A helical minibinder against oomycete alpha-tubulin N-acetyltransferase

The surface covered by this binder is a stretch of beta strands and their flanking loops, bearing a mixture of aromatic, aliphatic and charged side chains. It belongs to alpha-tubulin N-acetyltransferase from Oomycota, and the 94-residue minibinder meets it with two helices.

Target sequence: MRVEVVRAPGPLNRPALAEAIDTLGKKSATVRPSSATHRATAQTLSHEITSTDLFATSTATEQQQTLLLAINDDDGAVMGFLKTGVKHLFYLNPRGEYTEIDPICVLDFYVDEVWQRRGVGLQLFQRLLQEENTTPAQLAYDRPSPKLFAFLKKHVGLTEYFPQPNRFVVFDAYFQSRE

Starting binder: SDEERRRRRRRSFFDMLEQMADYVEYVEEEQRDDRDFSRDSRRYRIILRNLERFFALFGKIKRLARELGVPPEDYEAVRELKDEFRELLRRFRR

Modelled complex:
């Protein structure tokens, strides 16, 4: 297995890869918790046409996103993906005070069913940390599924956060300063 | 560069609008579930405070829209969203 990194903006002239990404994006949308989901599902299906909407839009320079792809070396199959981008977020603390932060966000994270429980997700996540020179605590997570919460608890020990009224999770550890 | 700064400000504008729209939906969902939602609850008071703080940010968002020269439909979206916040505030302040 290898991990390929695809960065936006920029053209993706790989039709077979683009089709595989769109297929996995649709599968991810069916299992993600998306309670605003009737709108998010329609946007996910149209927005997860990644070869056209993600990389080729005329305003792509305003949307800086990264897509990590887990590729099977034997047959070139796309086993899973991890999509990230920087977002400008409001954060509301327990006292009701807000701040503004610009974290790298995990926007979508999915491993195809046939490849689950084989360490593919962990390898994608570890590659993200290397590529961005960051830690799991310094990321924000867009409506993480129960599986993603369990993954973060098991592999990186992240559990404590103050619930936000929006769709992002920012762990308490995000606000710890460097020594 | 001025162009890079404008691009970052444009991203911030749309990210902020999205989050504010998501908060309206959150509040409307909470009002549809009456089991744990009372005027004396801590959640009610937190929601009211957050509505007030977000409503105060519309001045900043409107100025940013003007500086970016957004098309009329985006400016209208800001105004419509502000009206939704005003309506929610009216309900919660009673």
């Amino acid at each position: 297995m290898r991990v390929e990194v695809v960065r936006a903006p920029g053209p993706l002239n790989r039709p077979a890869l683009a089709e595989a990404i769109d297929t996995l994006g649709k599968k991810s949308a069916t299992v993600r918790p998306s309670s605003a989901t009737h709108r998010a599902t329609a946007q996910t299906l149209s927005h997860e046409i990644t070869s056209t909407d993600l990389f080729a839009t005329s305003t792509a320079t305003e949307q800086q996103q990264t897509l990590l792809l887990a590729i099977n070396d034997d047959d070139g199959a796309v086993m899973g993906f991890l999509k990230t981008g920087v977002k400008h977020l409001f954060y509301l603390n327990p006292r009701g005070e807000y701040t503004e932060i610009d974290p790298i966000c995990v926007l979508d994270f999915y491993v195809d069913e046939v490849w689950q429980r084989r360490g593919v997700g962990l390898q994608l996540f570890q590659r993200l940390l290397q590529e961005e020179n960051t830690t799991p605590a310094q990321l924000a997570y867009d409506r993480p599924s129960p599986k993603l919460f369990a993954f973060l608890k098991k592999h990186v020990g992240l559990t404590e956060y103050f619930p936000q009224p929006n769709r992002f999770v920012v762990f308490d550890a995000y606000f710890q300063s460097r020594e | 560069s001025d162009e890079e700064r404008r691009r970052r400000r444009r991203r911030s504008f749309f990210d902020m609008l999205e989050q504010m729209a998501d908060y309206v939906e959150y509040v409307e969902e909470e009002q549809r579930d009456d089991r744990d939602f009372s005027r004396d609850s801590r959640r009610y008071r937190i929601i009211l405070r957050n509505l007030e703080r977000f409503f105060a940010l519309f001045g900043k968002i409107k100025r940013l829209a003007r500086e970016l020269g957004v098309p009329p439909e985006d400016y209208e979206a800001v105004r419509e969203l502000k009206d939704e916040f005003r309506e929610l505030l009216r309900r919660f302040r009673r």

All structures and binding outcomes here come from computation, and none has been measured. Each design is made from, and compared with, the best so far, called the parent.

1. R11F, in helix 1, is predicted to tighten binding. The arginine only grazes target E62 and Q63, whereas the phenylalanine rests against target T61 and Q63. The pose shifts, and binder F54 gains contact with target Y98. A ring may settle on this loop more readily than a flexible, charged chain. This design becomes the parent.

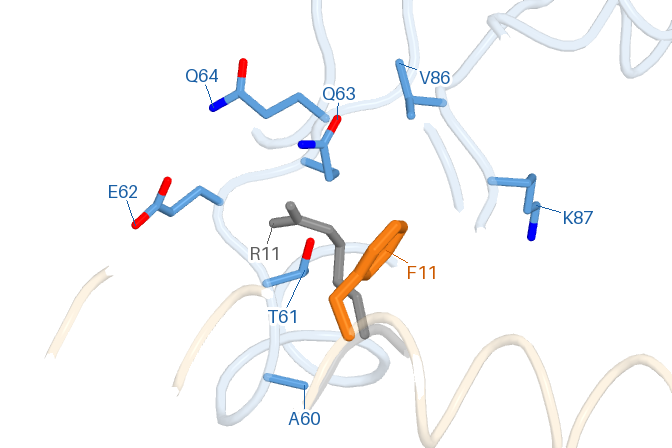
R11F beside target T61, E62 and Q63, with the old side chain gray, the new one orange and target residues blue. Here and below, any dashes link polar atoms that lie close in one sampled model; some don't hold up in repeat predictions, and the text doesn't count them.

2. The Y23L/K60R design is predicted to bind far less tightly than the parent. In helix 1, leucine scarcely reaches target P165, against which the tyrosine lies. In helix 2, arginine preserves the salt bridge to target E100. The binder shifts, gaining contact with target N166 but losing packing on target H88, L92 and P165. The shortened side chain at 23 is a plausible cause, though the pair cannot establish this. Neither mutation is kept.

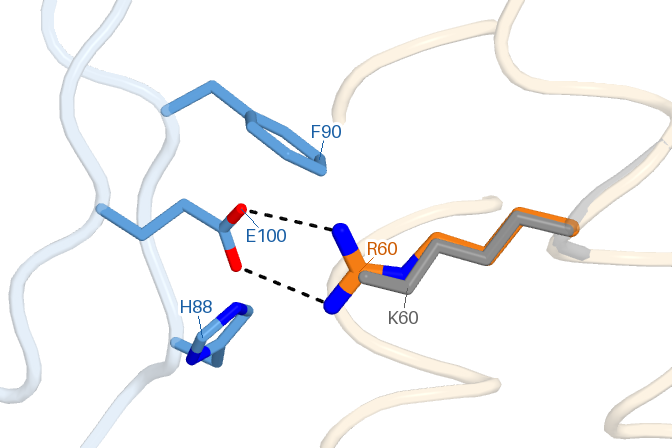
K60R near target H88, F90 and E100, with the old binder laid onto the new pose.

3. If F54Y is tested, it is expected to come out ahead of the parent. This helix 2 ring stays against target Y98 and P165 while giving up its packing on target N166. The pose adjusts and brings binder M20 onto target F90, so the benefit may lie in how the whole binder sits. F54Y is carried forward.

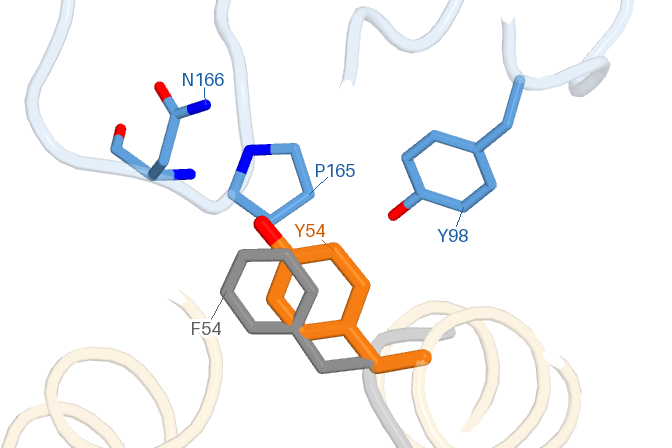
F54Y among target Y98, P165 and N166.

4. Y23N gives a much looser predicted binder. The tyrosine's contact with target P165 disappears, the asparagine lies against target R167, and the binder adopts a different pose. Aromatic rings stack well on proline, and a small amide is probably a poor substitute. Y23 stays.

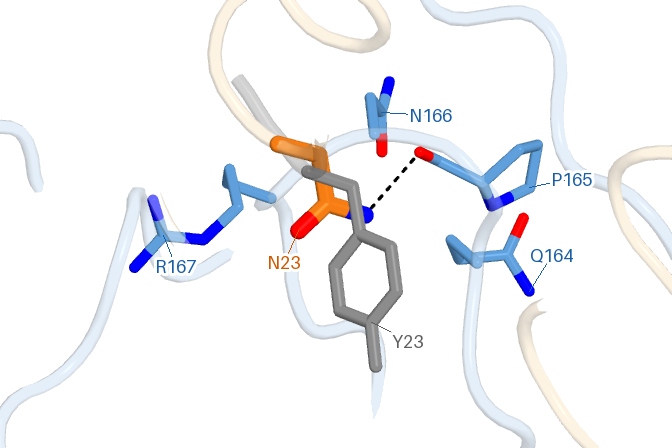
Y23N near target P165, N166 and R167, with the old binder laid onto the new pose.

5. The D22N design is computed to bind about as tightly as the parent. This helix 1 position exchanges a salt bridge with target R167 for a hydrogen bond to target T37. One polar contact seems to compensate for the other, and the parent is unchanged.

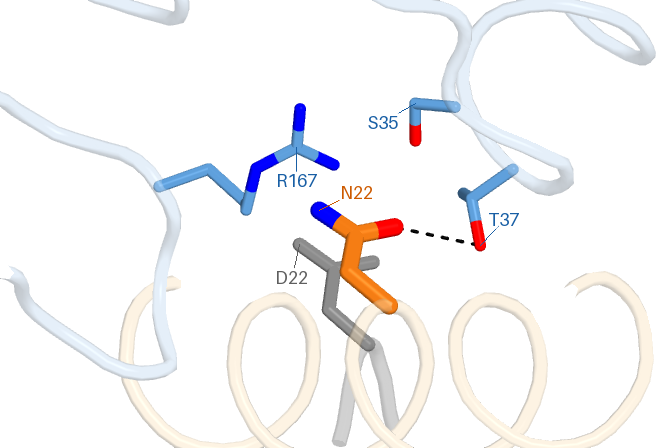
D22N with target S35, T37 and R167.

6. N50F/A56K, both in helix 2, is expected to fall far behind the parent. Phenylalanine keeps the asparagine's contact with target P165 and adds target L92, while position 56 has no lasting contact as either alanine or lysine. The pose shifts, and binder K60 loses its packing against target E100. The two effects cannot be separated here, and both mutations are dropped.

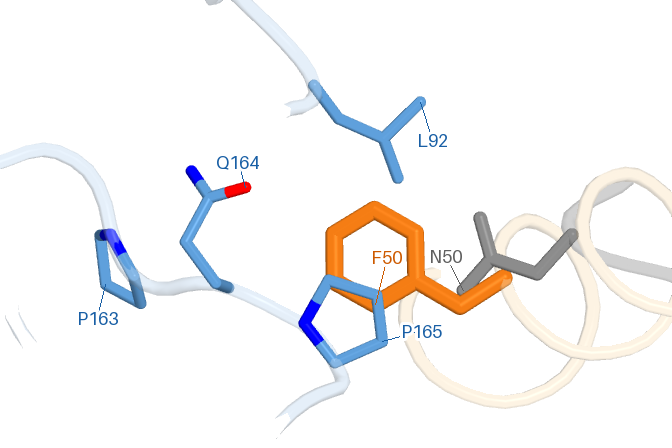
N50F near target L92, Q164 and P165.

7. L57Y, in helix 2, loosens predicted binding. Leucine sits against the rings of target F90 and Y98. With tyrosine the binder docks differently, and the new residue meets target L92 and P165 and hydrogen-bonds to the backbone of target P163. The larger, more polar side chain may not fit the original site. L57 is retained.

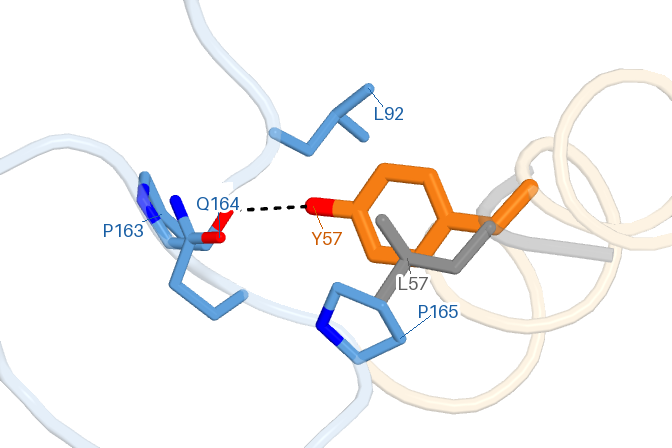
L57Y near target L92, P163 and P165, with the old binder laid onto the new pose.

8. The D15N design is modelled as binding far less tightly than the parent. The helix 1 aspartate lies against target K87 and H88, forming a salt bridge with the first and a hydrogen bond to the backbone of the second. With asparagine, the binder cannot be placed reliably. Since the two residues are nearly the same size, the charge is probably what matters. D15 stays.

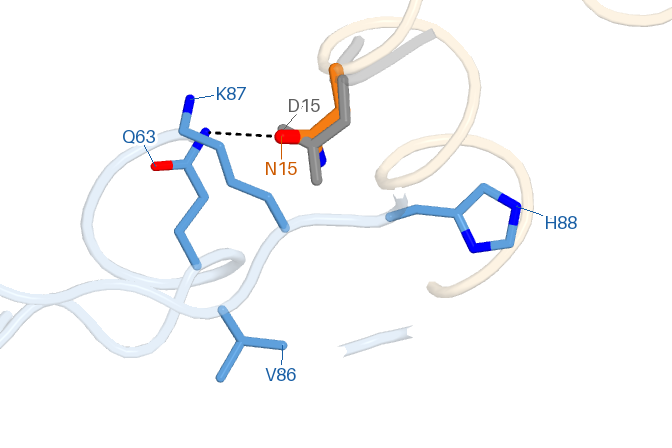
D15N beside target V86, K87 and H88.

9. Tested alone, N50F is expected to finish far behind the parent. The ring touches target L92 and Q164 as well as the asparagine's partner, target P165, and binder Y54 gains a backbone hydrogen bond with target Y98. These added contacts do not explain the loss, but N50F evidently does harm without A56K. It is discarded.

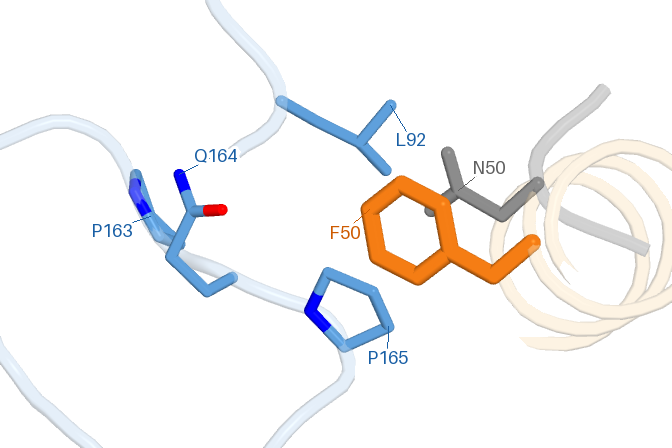
N50F with target L92, P163, Q164 and P165.

10. R53Y, in helix 2, makes predicted binding much looser. Arginine lies along target L92, G96 and Y98, whereas tyrosine meets target F90 and Y98. In the shifted pose, binder Y54 moves from target Y98 to F90, binder M20 loses target F90, and binder L57 loses target Y98. The extra ring appears to displace its neighbours, and it is not kept.

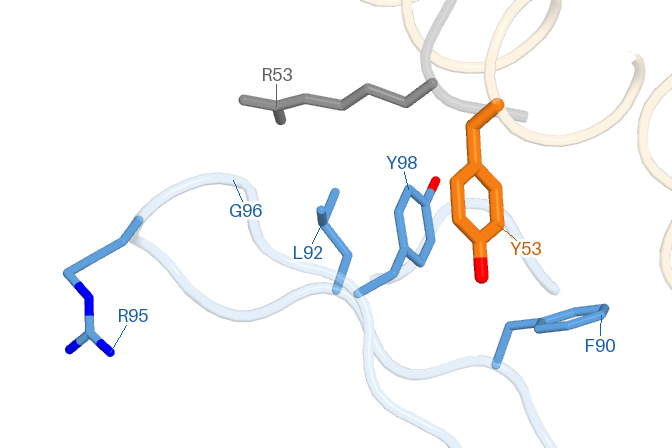
R53Y among target F90, L92, G96 and Y98.

11. The R53I design is predicted to bind about as well as the parent. Of the arginine's partners, isoleucine keeps only target L92. As the pose shifts, binder Y26 reaches target R167 and binder Y54 leaves target Y98. Position 53 thus seems able to do without a charge, tolerating an aliphatic chain better than a ring. The parent stands.

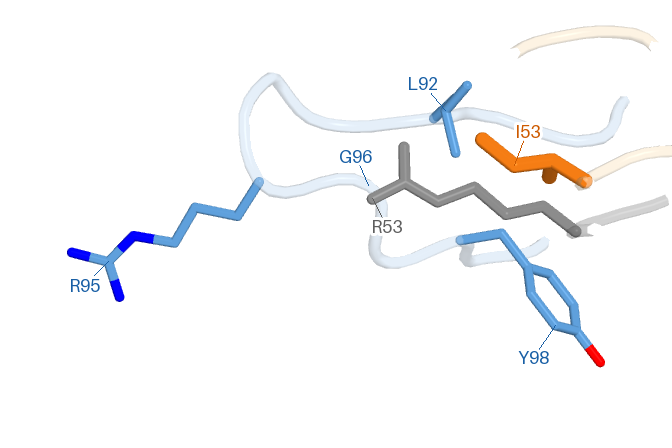
R53I near target L92, G96 and Y98.

12. If D22N/K60R is tested, it is expected to outperform the parent. N22 gives up the salt bridge to target R167 and only brushes target R143. R60, like the lysine, lies against target E100 and pairs with its charge. Binder Y54 gains target L92, while it and binder R53 lose target Y98. The contacts offer no clear explanation. D22N alone is neutral and K60R has not been isolated, so the credit belongs to the pair, which is carried forward.

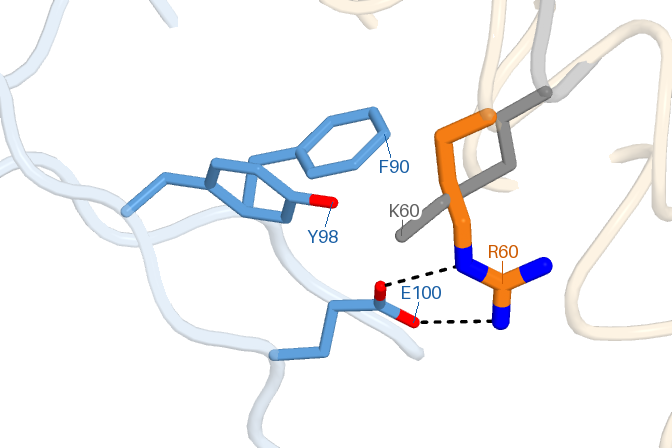
K60R beside target F90, Y98 and E100.

13. R60L is computed to be far looser than the new parent. Leucine cannot replace the arginine's salt bridge with target E100, and no dependable binding pose emerges. As lysine and arginine both form this bridge, a positive charge is probably the requirement. R60 stays.

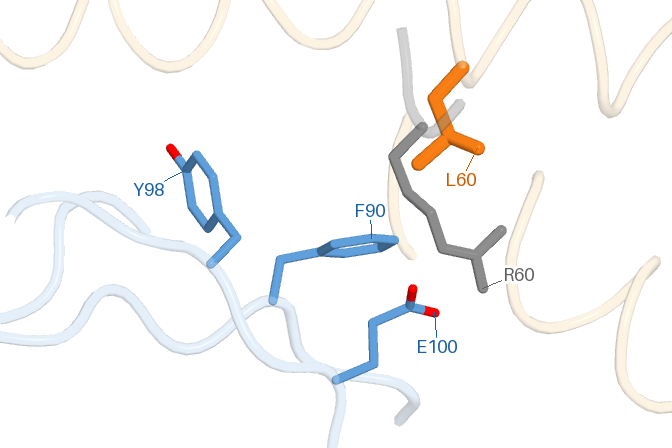
R60L with target F90, Y98 and E100.

14. The E29T design is predicted to bind about as tightly as the parent. Threonine preserves this helix 1 position's contact with target A36 and adds target H38. The glutamate's charge seems to contribute little at this loop, and the mutation is not adopted.

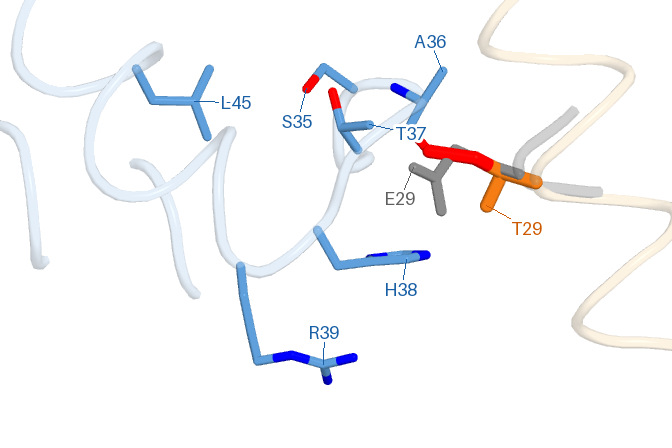
E29T near target A36, T37 and H38.

15. E29L is expected to come out level with the parent. The pose shifts, and leucine loses the contact with target A36 without finding another steady partner. Together with E29T, this suggests that position 29 is peripheral. The parent is kept.

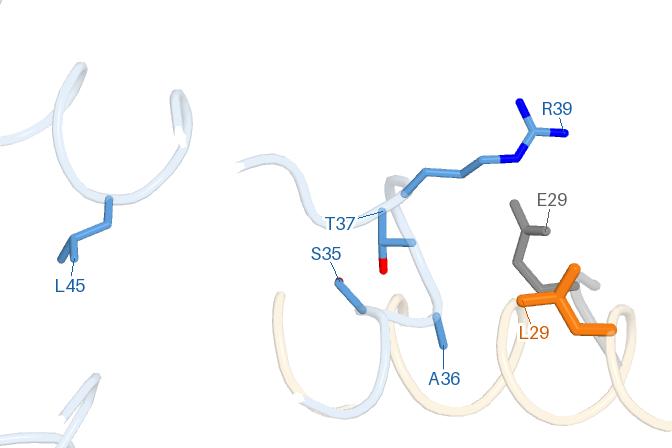
E29L near target A36, T37 and R39.

16. E29N/L57H yields a far looser predicted binder. In the parent, E29 touches target A36 and L57 lies on target F90 and Y98, but the mutant has no trustworthy placement. Given the tolerance at 29, a polar histidine against the aromatic patch is the likelier cause, although neither mutation is tried alone. Both are rejected.

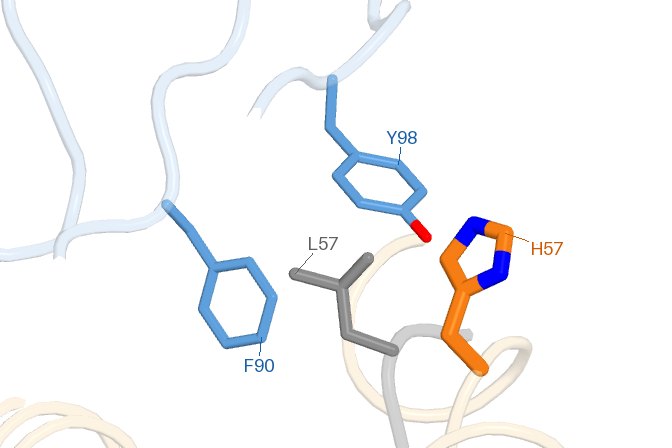
L57H beside target F90 and Y98, with the variant laid onto the earlier design's pose.

The best design overall is design 12, which carries R11F/D22N/F54Y/K60R. It is predicted to bind far better than the starting binder, and its interface is modelled with confidence.

Final binder: SDEERRRRRRFSFFDMLEQMANYVEYVEEEQRDDRDFSRDSRRYRIILRNLERYFALFGRIKRLARELGVPPEDYEAVRELKDEFRELLRRFRR

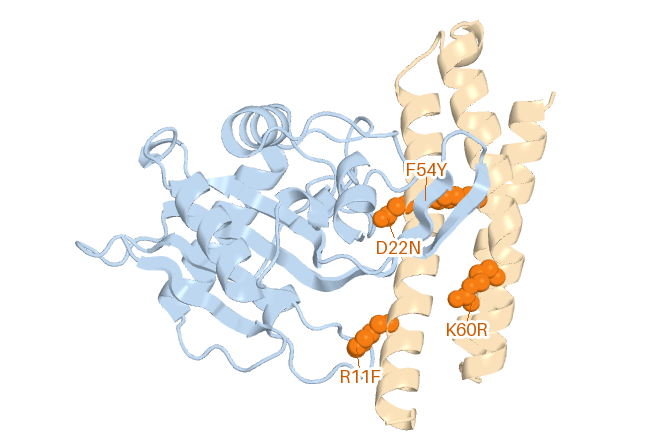
The final complex, with the target pale blue, the binder pale orange and the side chains of R11F/D22N/F54Y/K60R as orange spheres.

The predictions favor a binder that covers the target's exposed nonpolar side chains and matches the charges beside them. Binder M16, M20, L57 and I61 gather on target F90, with L57 also reaching target Y98, while tyrosines at 23 and 54 lie on target P165. Position 15 calls for an acid facing target K87, and position 60 for a base facing target E100, with arginine favored when accompanied by N22. Phenylalanine at 11 suits the loop around target Q63. In the final model, Y54 also hydrogen-bonds to the backbone of target N166, and binder Q19, never varied, to the backbone of target H88 and F90.

The same predictions argue against neutralizing 15 or 60, shrinking Y23, replacing L57 with a polar ring, or placing phenylalanine at 50 or tyrosine at 53. Position 29 accepts threonine or leucine, and 53 accepts isoleucine, without gain. Added contacts alone are a poor guide on this surface, where a new ring can improve predicted binding at one position and greatly weaken it at another.